The starting design was a nanobody directed at an SH3 domain-containing protein from Sordariales. All structures and binding effects described here were predicted by computation, and none was measured.

Target sequence: MKLTSTLTLALPLLTFATPLTLNTRDAGTAKTCSINSQAVVNCRAGPSRDYSIVRIAQPQQQLSIQCMLDGEPIDGEKAWGYIPSWDCWLSIRWTDLGCKRALPTCS

Starting nanobody: DVQLVESGGGLVQAGGSLRVSCAASGRTRIIPLMGWFRQAPGKEREFVAAIKIFLGTTYYADSVKGRFTISRDSAKNTVYLQMNSLKPEDTAVYYCAAAVRYGSSPDFSEDDFDYWGQGTQVTVSS

This is the structural model for those sequences.
Amino acid sequence: MKLTSTLTLALPLLTFATPLTLNTRDAGTAKTCSINSQAVVNCRAGPSRDYSIVRIAQPQQQLSIQCMLDGEPIDGEKAWGYIPSWDCWLSIRWTDLGCKRALPTCS
Amino acid sequence: DVQLVESGGGLVQAGGSLRVSCAASGRTRIIPLMGWFRQAPGKEREFVAAIKIFLGTTYYADSVKGRFTISRDSAKNTVYLQMNSLKPEDTAVYYCAAAVRYGSSPDFSEDDFDYWGQGTQVTVSS
């Protein structure tokens, strides 16, 4: 179709695919965690079930979690993870095992 | 329920500073966001500043950015607004507000806030 010229080509069109990771690096060290639950999991405005629900995560959904704070224990797990794209808190009780080990405390 | 009580208002000369406080009581553990609005005579109430309770992220109206600082004492349910370089245009009743829910869009309209204090008067003389 573009017979005409690759000449300028050369401009790597797609180098724009490279803004690729810049914003993720600036966002700090968020980790992708999976929801390990058979039911939906509520993401709330704060780290306890007393806070209103902001979003709902589906079983096996992958979410970018930035850090964690202690809140209401859920089945003995006090840690709640912060999801920046959703601006809400989700109990670490319902994440994969590697999630908690990889997350820092929120500062 | 949640009660909000402002204090610290008063009369101050232009260029001066003043700190207002908002004490929250009752079911304060359901509040992820607190802020300040102000209303000058004959004008609509406008957003001034807000703070997210857990991460401490702050937001400011353009008209006060660089002059006002919102903060929170995490050991108490108290939010402060430090107002520096005050101008006569800052004269208003200042209202504390708290939100139980808020959307992902940070426009901070009045409708996003569920609880309100009765206000404290700040008057800046020339």

Residues are numbered sequentially along each chain, not by an antibody scheme. In CDR1, Arg29 made a backbone hydrogen bond to target Tyr51, Ile30 lay against target Asp50, and Pro32 against target Ala45 and Tyr51. In CDR2, Lys52 formed a salt bridge with target Asp87, Phe54 rested on target Gly46, Pro47, Tyr51 and Trp89, and Leu55 met target Tyr82, Trp89 and Cys106. From CDR3, Val100 and Arg101 contacted target Ser52, while Tyr102 hydrogen-bonded to target Asp87.

Each trial edited the incumbent, the best design so far, and was compared with it.

## Trial 1: Positions 30 and 54

With valine in place of Ile30 and tyrosine in place of Phe54, computed binding went down sharply. The variant had no reliable pose. One edit shortened the side chain beside target Asp50 and the other added a hydroxyl to the ring against target Pro47 and Trp89, but this trial could not separate their effects.

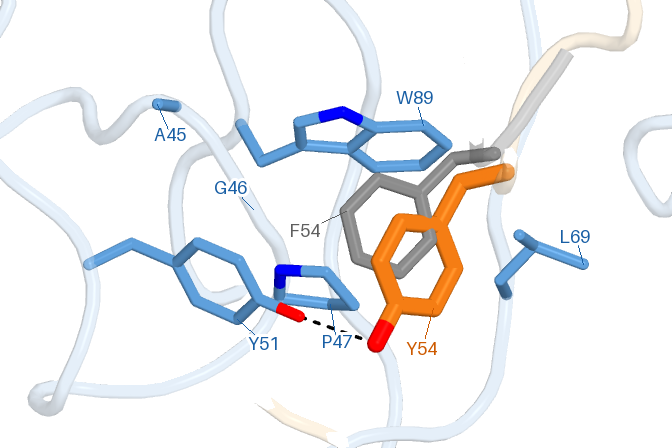
Tyrosine in place of Phe54 near target Pro47, Tyr51 and Trp89, with the old side chain gray, the new one orange and target residues blue. Only one of the repeated predictions is pictured each time, with dashes for its possible hydrogen bonds; the text goes by what most predictions agree on, which may be fewer bonds.

## Trial 2: Position 55

Isoleucine in place of Leu55 made predicted binding stronger, and the variant became the incumbent. Isoleucine stayed against target Tyr82 and Trp89 but lost the contact with target Cys106, while binder Lys52 gained packing against target Asp87. Branching nearer the backbone may have seated the loop better.

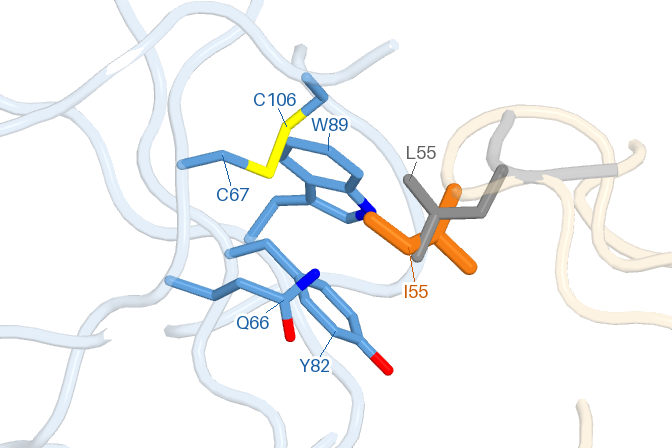
Isoleucine in place of Leu55, with target Tyr82, Trp89 and Cys106.

## Trial 3: Position 29

Predicted binding was weaker with glutamine in place of Arg29. In the incumbent, arginine formed a salt bridge with target Asp50. Glutamine preserved the backbone hydrogen bond to target Tyr51 but offered Asp50 no substitute, which probably explained the loss.

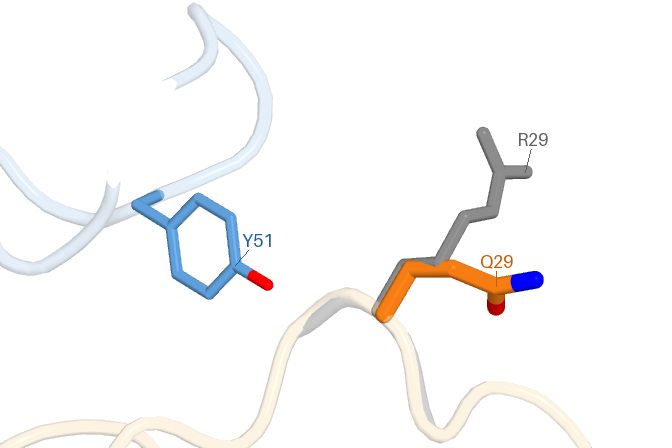
Glutamine in place of Arg29 near target Tyr51, with the old binder laid onto the new pose.

## Trial 4: Position 54

Tyrosine in place of Phe54, now alone, sent computed binding far down. The incumbent's phenylalanine nestled among target Gly46, Pro47, Tyr51, Leu69 and Trp89, whereas the variant could not be placed with confidence. This largely nonpolar site apparently lacked room or a partner for the hydroxyl.

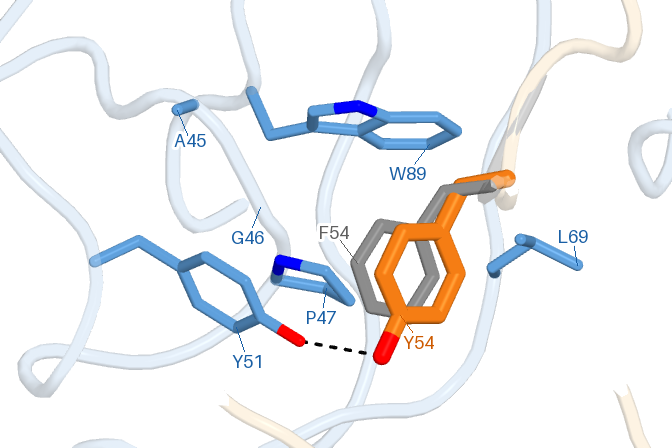
Tyrosine in place of Phe54, with target Pro47, Tyr51, Leu69 and Trp89.

## Trial 5: Position 54

Serine in place of Phe54 left predicted binding much weaker. No dependable pose emerged. A small polar side chain presumably could not cover the surface that the ring had buried.

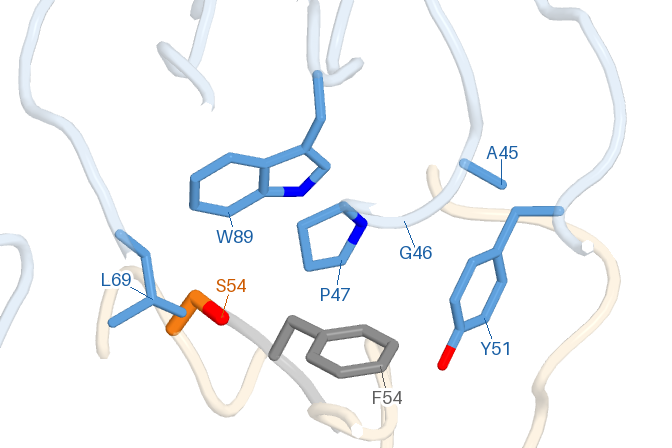
Serine in place of Phe54, with target Pro47, Tyr51, Leu69 and Trp89.

## Trial 6: Position 30

With serine in place of Ile30, computed binding fell steeply. The pose became uncertain, although the incumbent's isoleucine had only grazed target Asp50 and Tyr51. Such light contacts did not explain so large a loss.

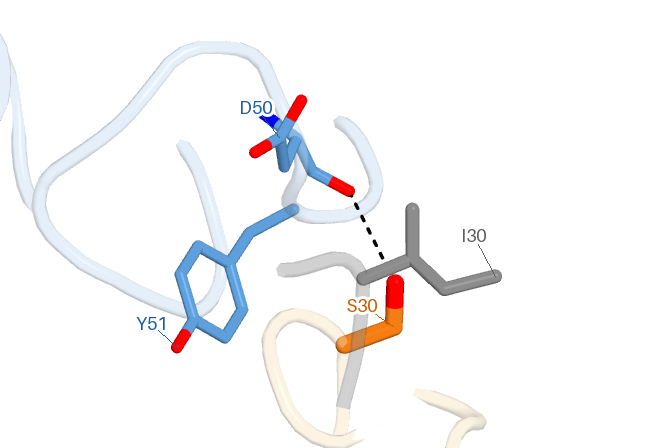
Serine in place of Ile30, with target Asp50 and Tyr51.

## Trial 7: Position 59

Histidine in place of Tyr59 left predicted binding essentially unchanged. Neither side chain at this CDR2 position touched the target consistently, and the incumbent stayed.

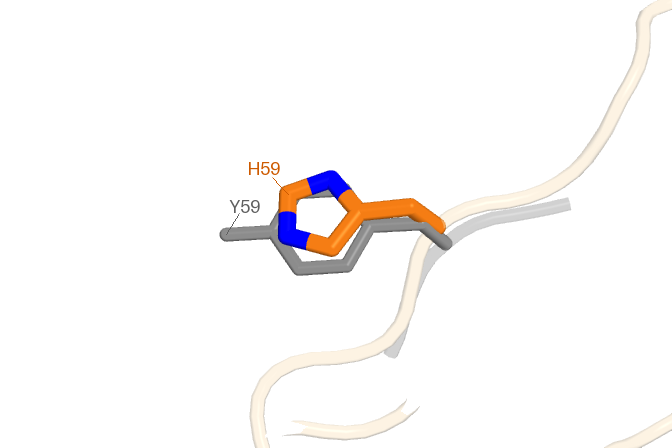
Histidine in place of Tyr59, with no target residue near enough to draw.

## Trial 8: Positions 28 and 54

Isoleucine in place of Thr28, together with valine in place of Phe54, gave much weaker predicted binding. The variant found no convincing pose. Threonine had merely brushed target Tyr51, so loss of the well-packed ring was the likelier cause, though neither edit was tried alone.

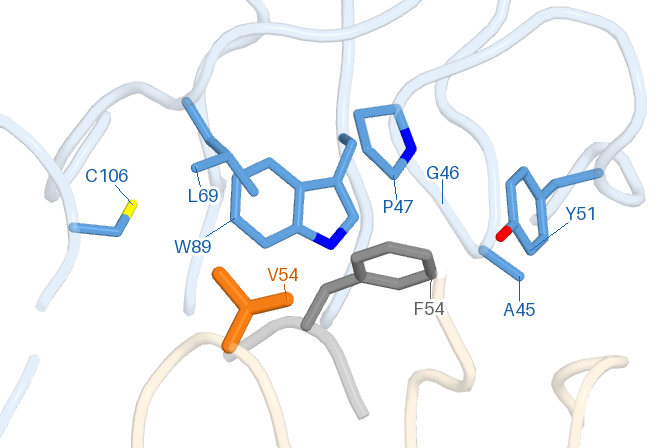
Valine in place of Phe54, with target Pro47, Tyr51, Leu69 and Trp89.

## Trial 9: Position 55

Computed binding went far down with valine in place of Ile55. Isoleucine had rested on target Tyr82 and Trp89, but the variant lacked a trustworthy pose. Valine has the same branching with one carbon fewer, suggesting that reaching these rings took the length of leucine or isoleucine.

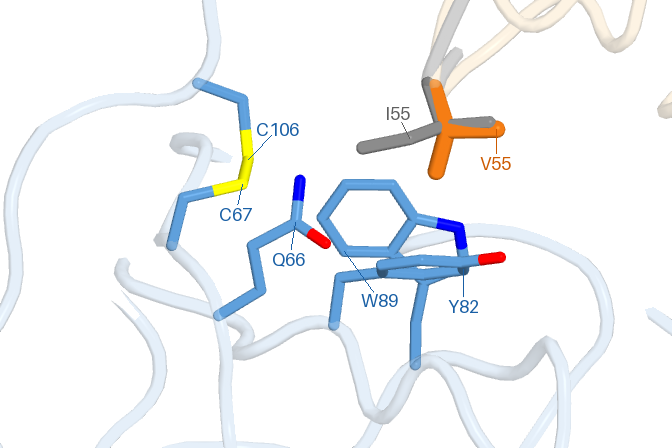
Valine in place of Ile55 near target Tyr82 and Trp89, with the variant laid onto the earlier design's pose.

## Trial 10: Position 30

Asparagine in place of Ile30 weakened predicted binding greatly. Both residues just skimmed target Asp50 and Tyr51, so the contacts gave no explanation. As with serine, a short polar side chain may have supported the loop poorly.

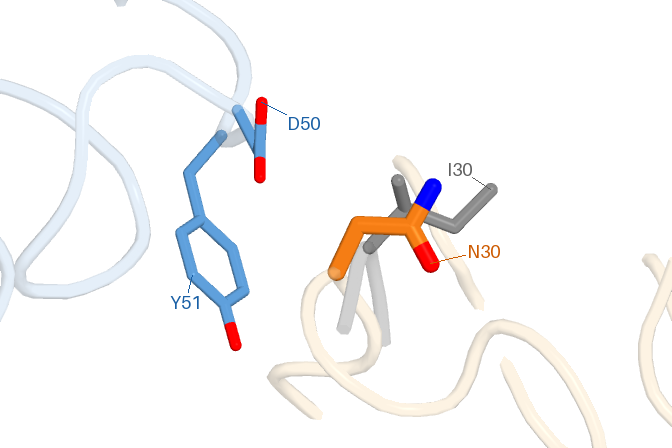
Asparagine in place of Ile30, with target Asp50 and Tyr51.

## Trial 11: Positions 29 and 106

With asparagine in place of Arg29 and glycine in place of Pro106, computed binding went up, and both edits entered the incumbent. Asparagine traded the salt bridge with target Asp50 for a hydrogen bond, which glutamine had not made, and kept the backbone bond to target Tyr51. Binder position 106, in CDR3, had no lasting target contact before or after, though glycine could have loosened the loop. Neither edit could be credited separately.

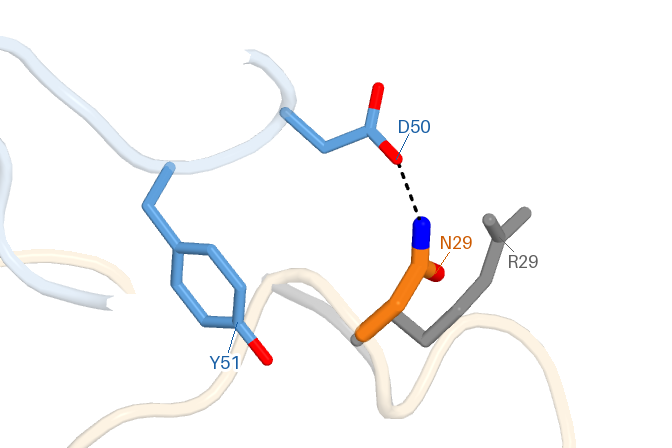
Asparagine in place of Arg29, with target Asp50 and Tyr51.

## Trial 12: Position 30

Predicted binding held about level with lysine in place of Ile30, and isoleucine was retained. Lysine made the same glancing contact with target Asp50 and Tyr51. Its long hydrocarbon stem may have stood in for isoleucine as serine and asparagine could not.

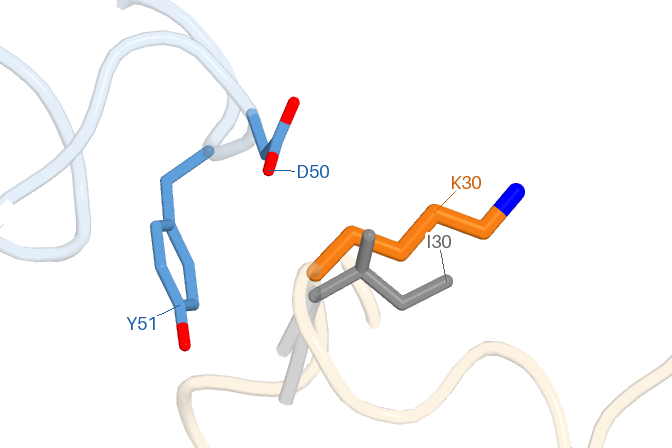
Lysine in place of Ile30, with target Asp50 and Tyr51.

## Trial 13: Position 55

Threonine in place of Ile55 brought a large drop in computed binding. No credible pose remained. Threonine is as short as valine and also polar, so it probably suited the rings of target Tyr82 and Trp89 poorly.

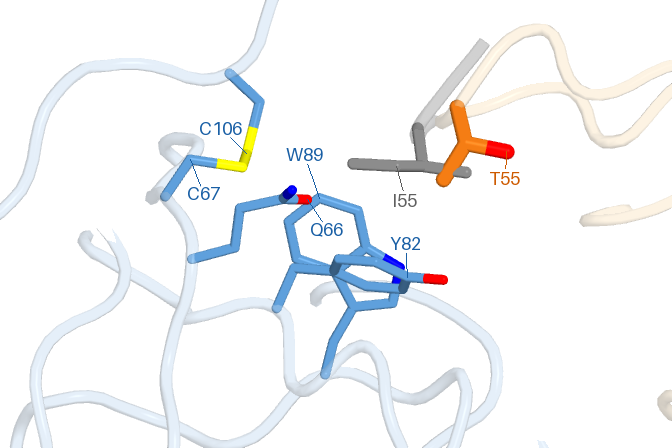
Threonine in place of Ile55, with target Tyr82, Trp89 and Cys106.

## Trial 14: Positions 31 and 55

Predicted binding was far weaker with leucine in place of Ile31 and phenylalanine in place of Ile55. The pose was unresolved. Phenylalanine may have been too bulky beside target Tyr82 and Trp89, but a role for the CDR1 edit could not be excluded, although Ile31 had scarcely reached target Tyr51.

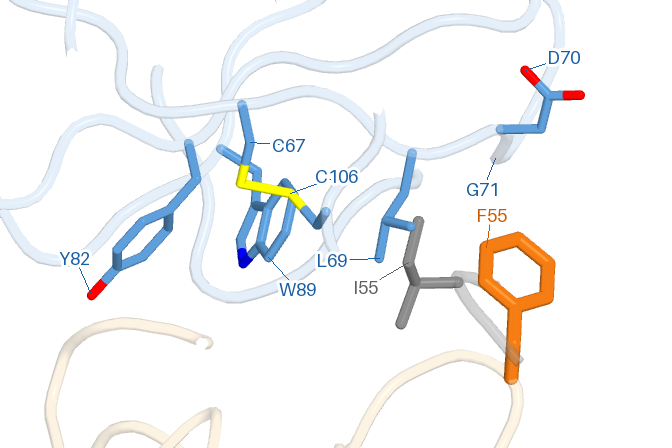
Phenylalanine in place of Ile55, with target Leu69, Tyr82, Trp89 and Cys106.

## Trial 15: Positions 30 and 55

Phenylalanine in place of Ile30 and proline in place of Ile55 together lowered computed binding markedly. The variant had no well-defined placement. Proline may have distorted CDR2 and withdrawn packing from target Tyr82 and Trp89, or the new ring may have crowded target Asp50 and Tyr51.

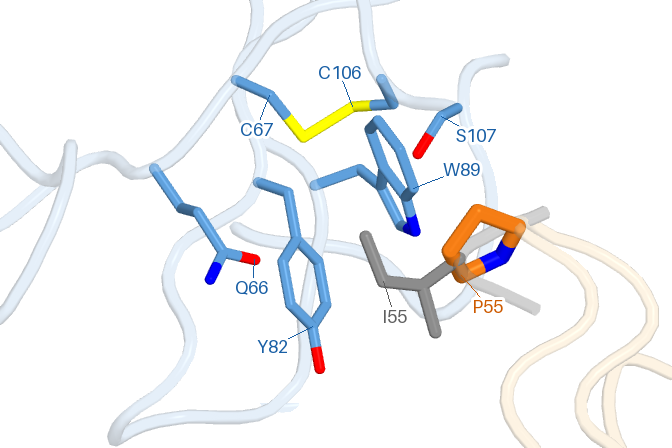
Proline in place of Ile55, with target Tyr82, Trp89 and Cys106.

## Trial 16: Position 29

Aspartate in place of Asn29 made predicted binding much weaker. The backbone bond to target Tyr51 survived, but a negative charge now sat close to target Asp50, where the amide had formed a hydrogen bond. Because the two side chains are nearly the same shape, repulsion was the probable cause.

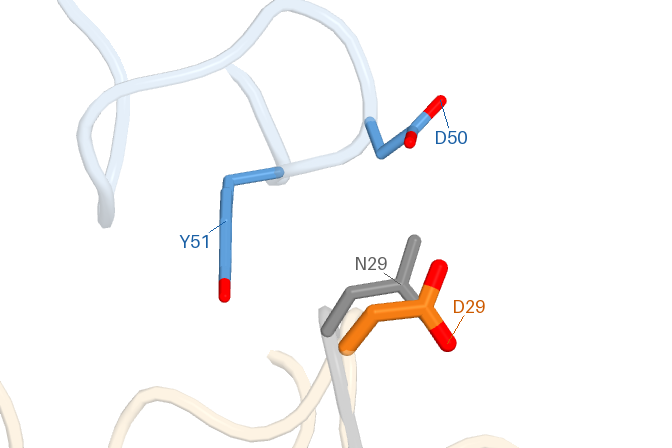
Aspartate in place of Asn29, with target Asp50 and Tyr51.

## Trial 17: Position 102

With glycine in place of Tyr102, computed binding went up, giving a new incumbent. Tyrosine had hydrogen-bonded to the backbone of target Ala45 and lain against target Ala45, Val54 and Asp87. Glycine hardly touched these residues, but neighboring binder Gly103 gained backbone hydrogen bonds with target Asp87, and binder Ile30 settled against target Asp50. Removing the ring apparently let the CDR3 main chain approach the target.

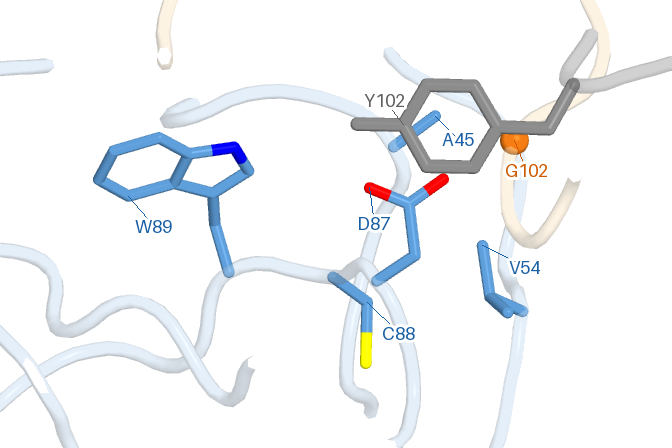
Glycine in place of Tyr102, with target Ala45, Val54 and Asp87.

## The final design

The best design overall carried asparagine in place of Arg29, isoleucine in place of Leu55, and glycine in place of both Tyr102 and Pro106. Its predicted binding was much stronger than that of the starting design, and its interface was modelled with confidence.

Final nanobody: DVQLVESGGGLVQAGGSLRVSCAASGRTNIIPLMGWFRQAPGKEREFVAAIKIFIGTTYYADSVKGRFTISRDSAKNTVYLQMNSLKPEDTAVYYCAAAVRGGSSGDFSEDDFDYWGQGTQVTVSS

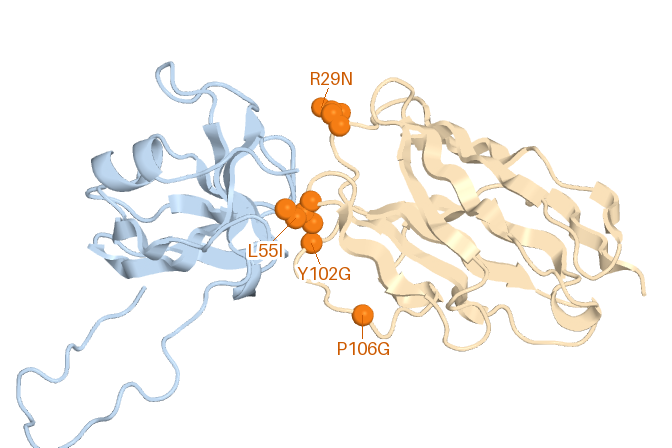
The final complex, with the target pale blue, the binder pale orange and the side chains that differ from the start as orange spheres.

The predictions favored a nonpolar core in CDR2, with phenylalanine at binder position 54 against target Gly46, Pro47, Tyr51, Leu69 and Trp89. Beside it they preferred isoleucine at 55, which in the final model met target Tyr82, Trp89 and Cys106.

In CDR1, they favored a partner for target Asp50 at position 29, either asparagine (gained alongside binder Gly106) or arginine. Position 30 accepted isoleucine or lysine, and Pro32 remained against target Ala45 and Tyr51. In CDR3, glycine was preferred to tyrosine at 102. The backbones of binder Gly103 and Ser104 then bonded to target Asp87, alongside the salt bridge from binder Lys52, while the backbone of binder Val100 held target Ser52.

The choices to avoid, by these predictions, were an added hydroxyl or a small side chain at 54, a shortened side chain at 55, short polar residues at 30, and glutamine or especially a negative charge at 29.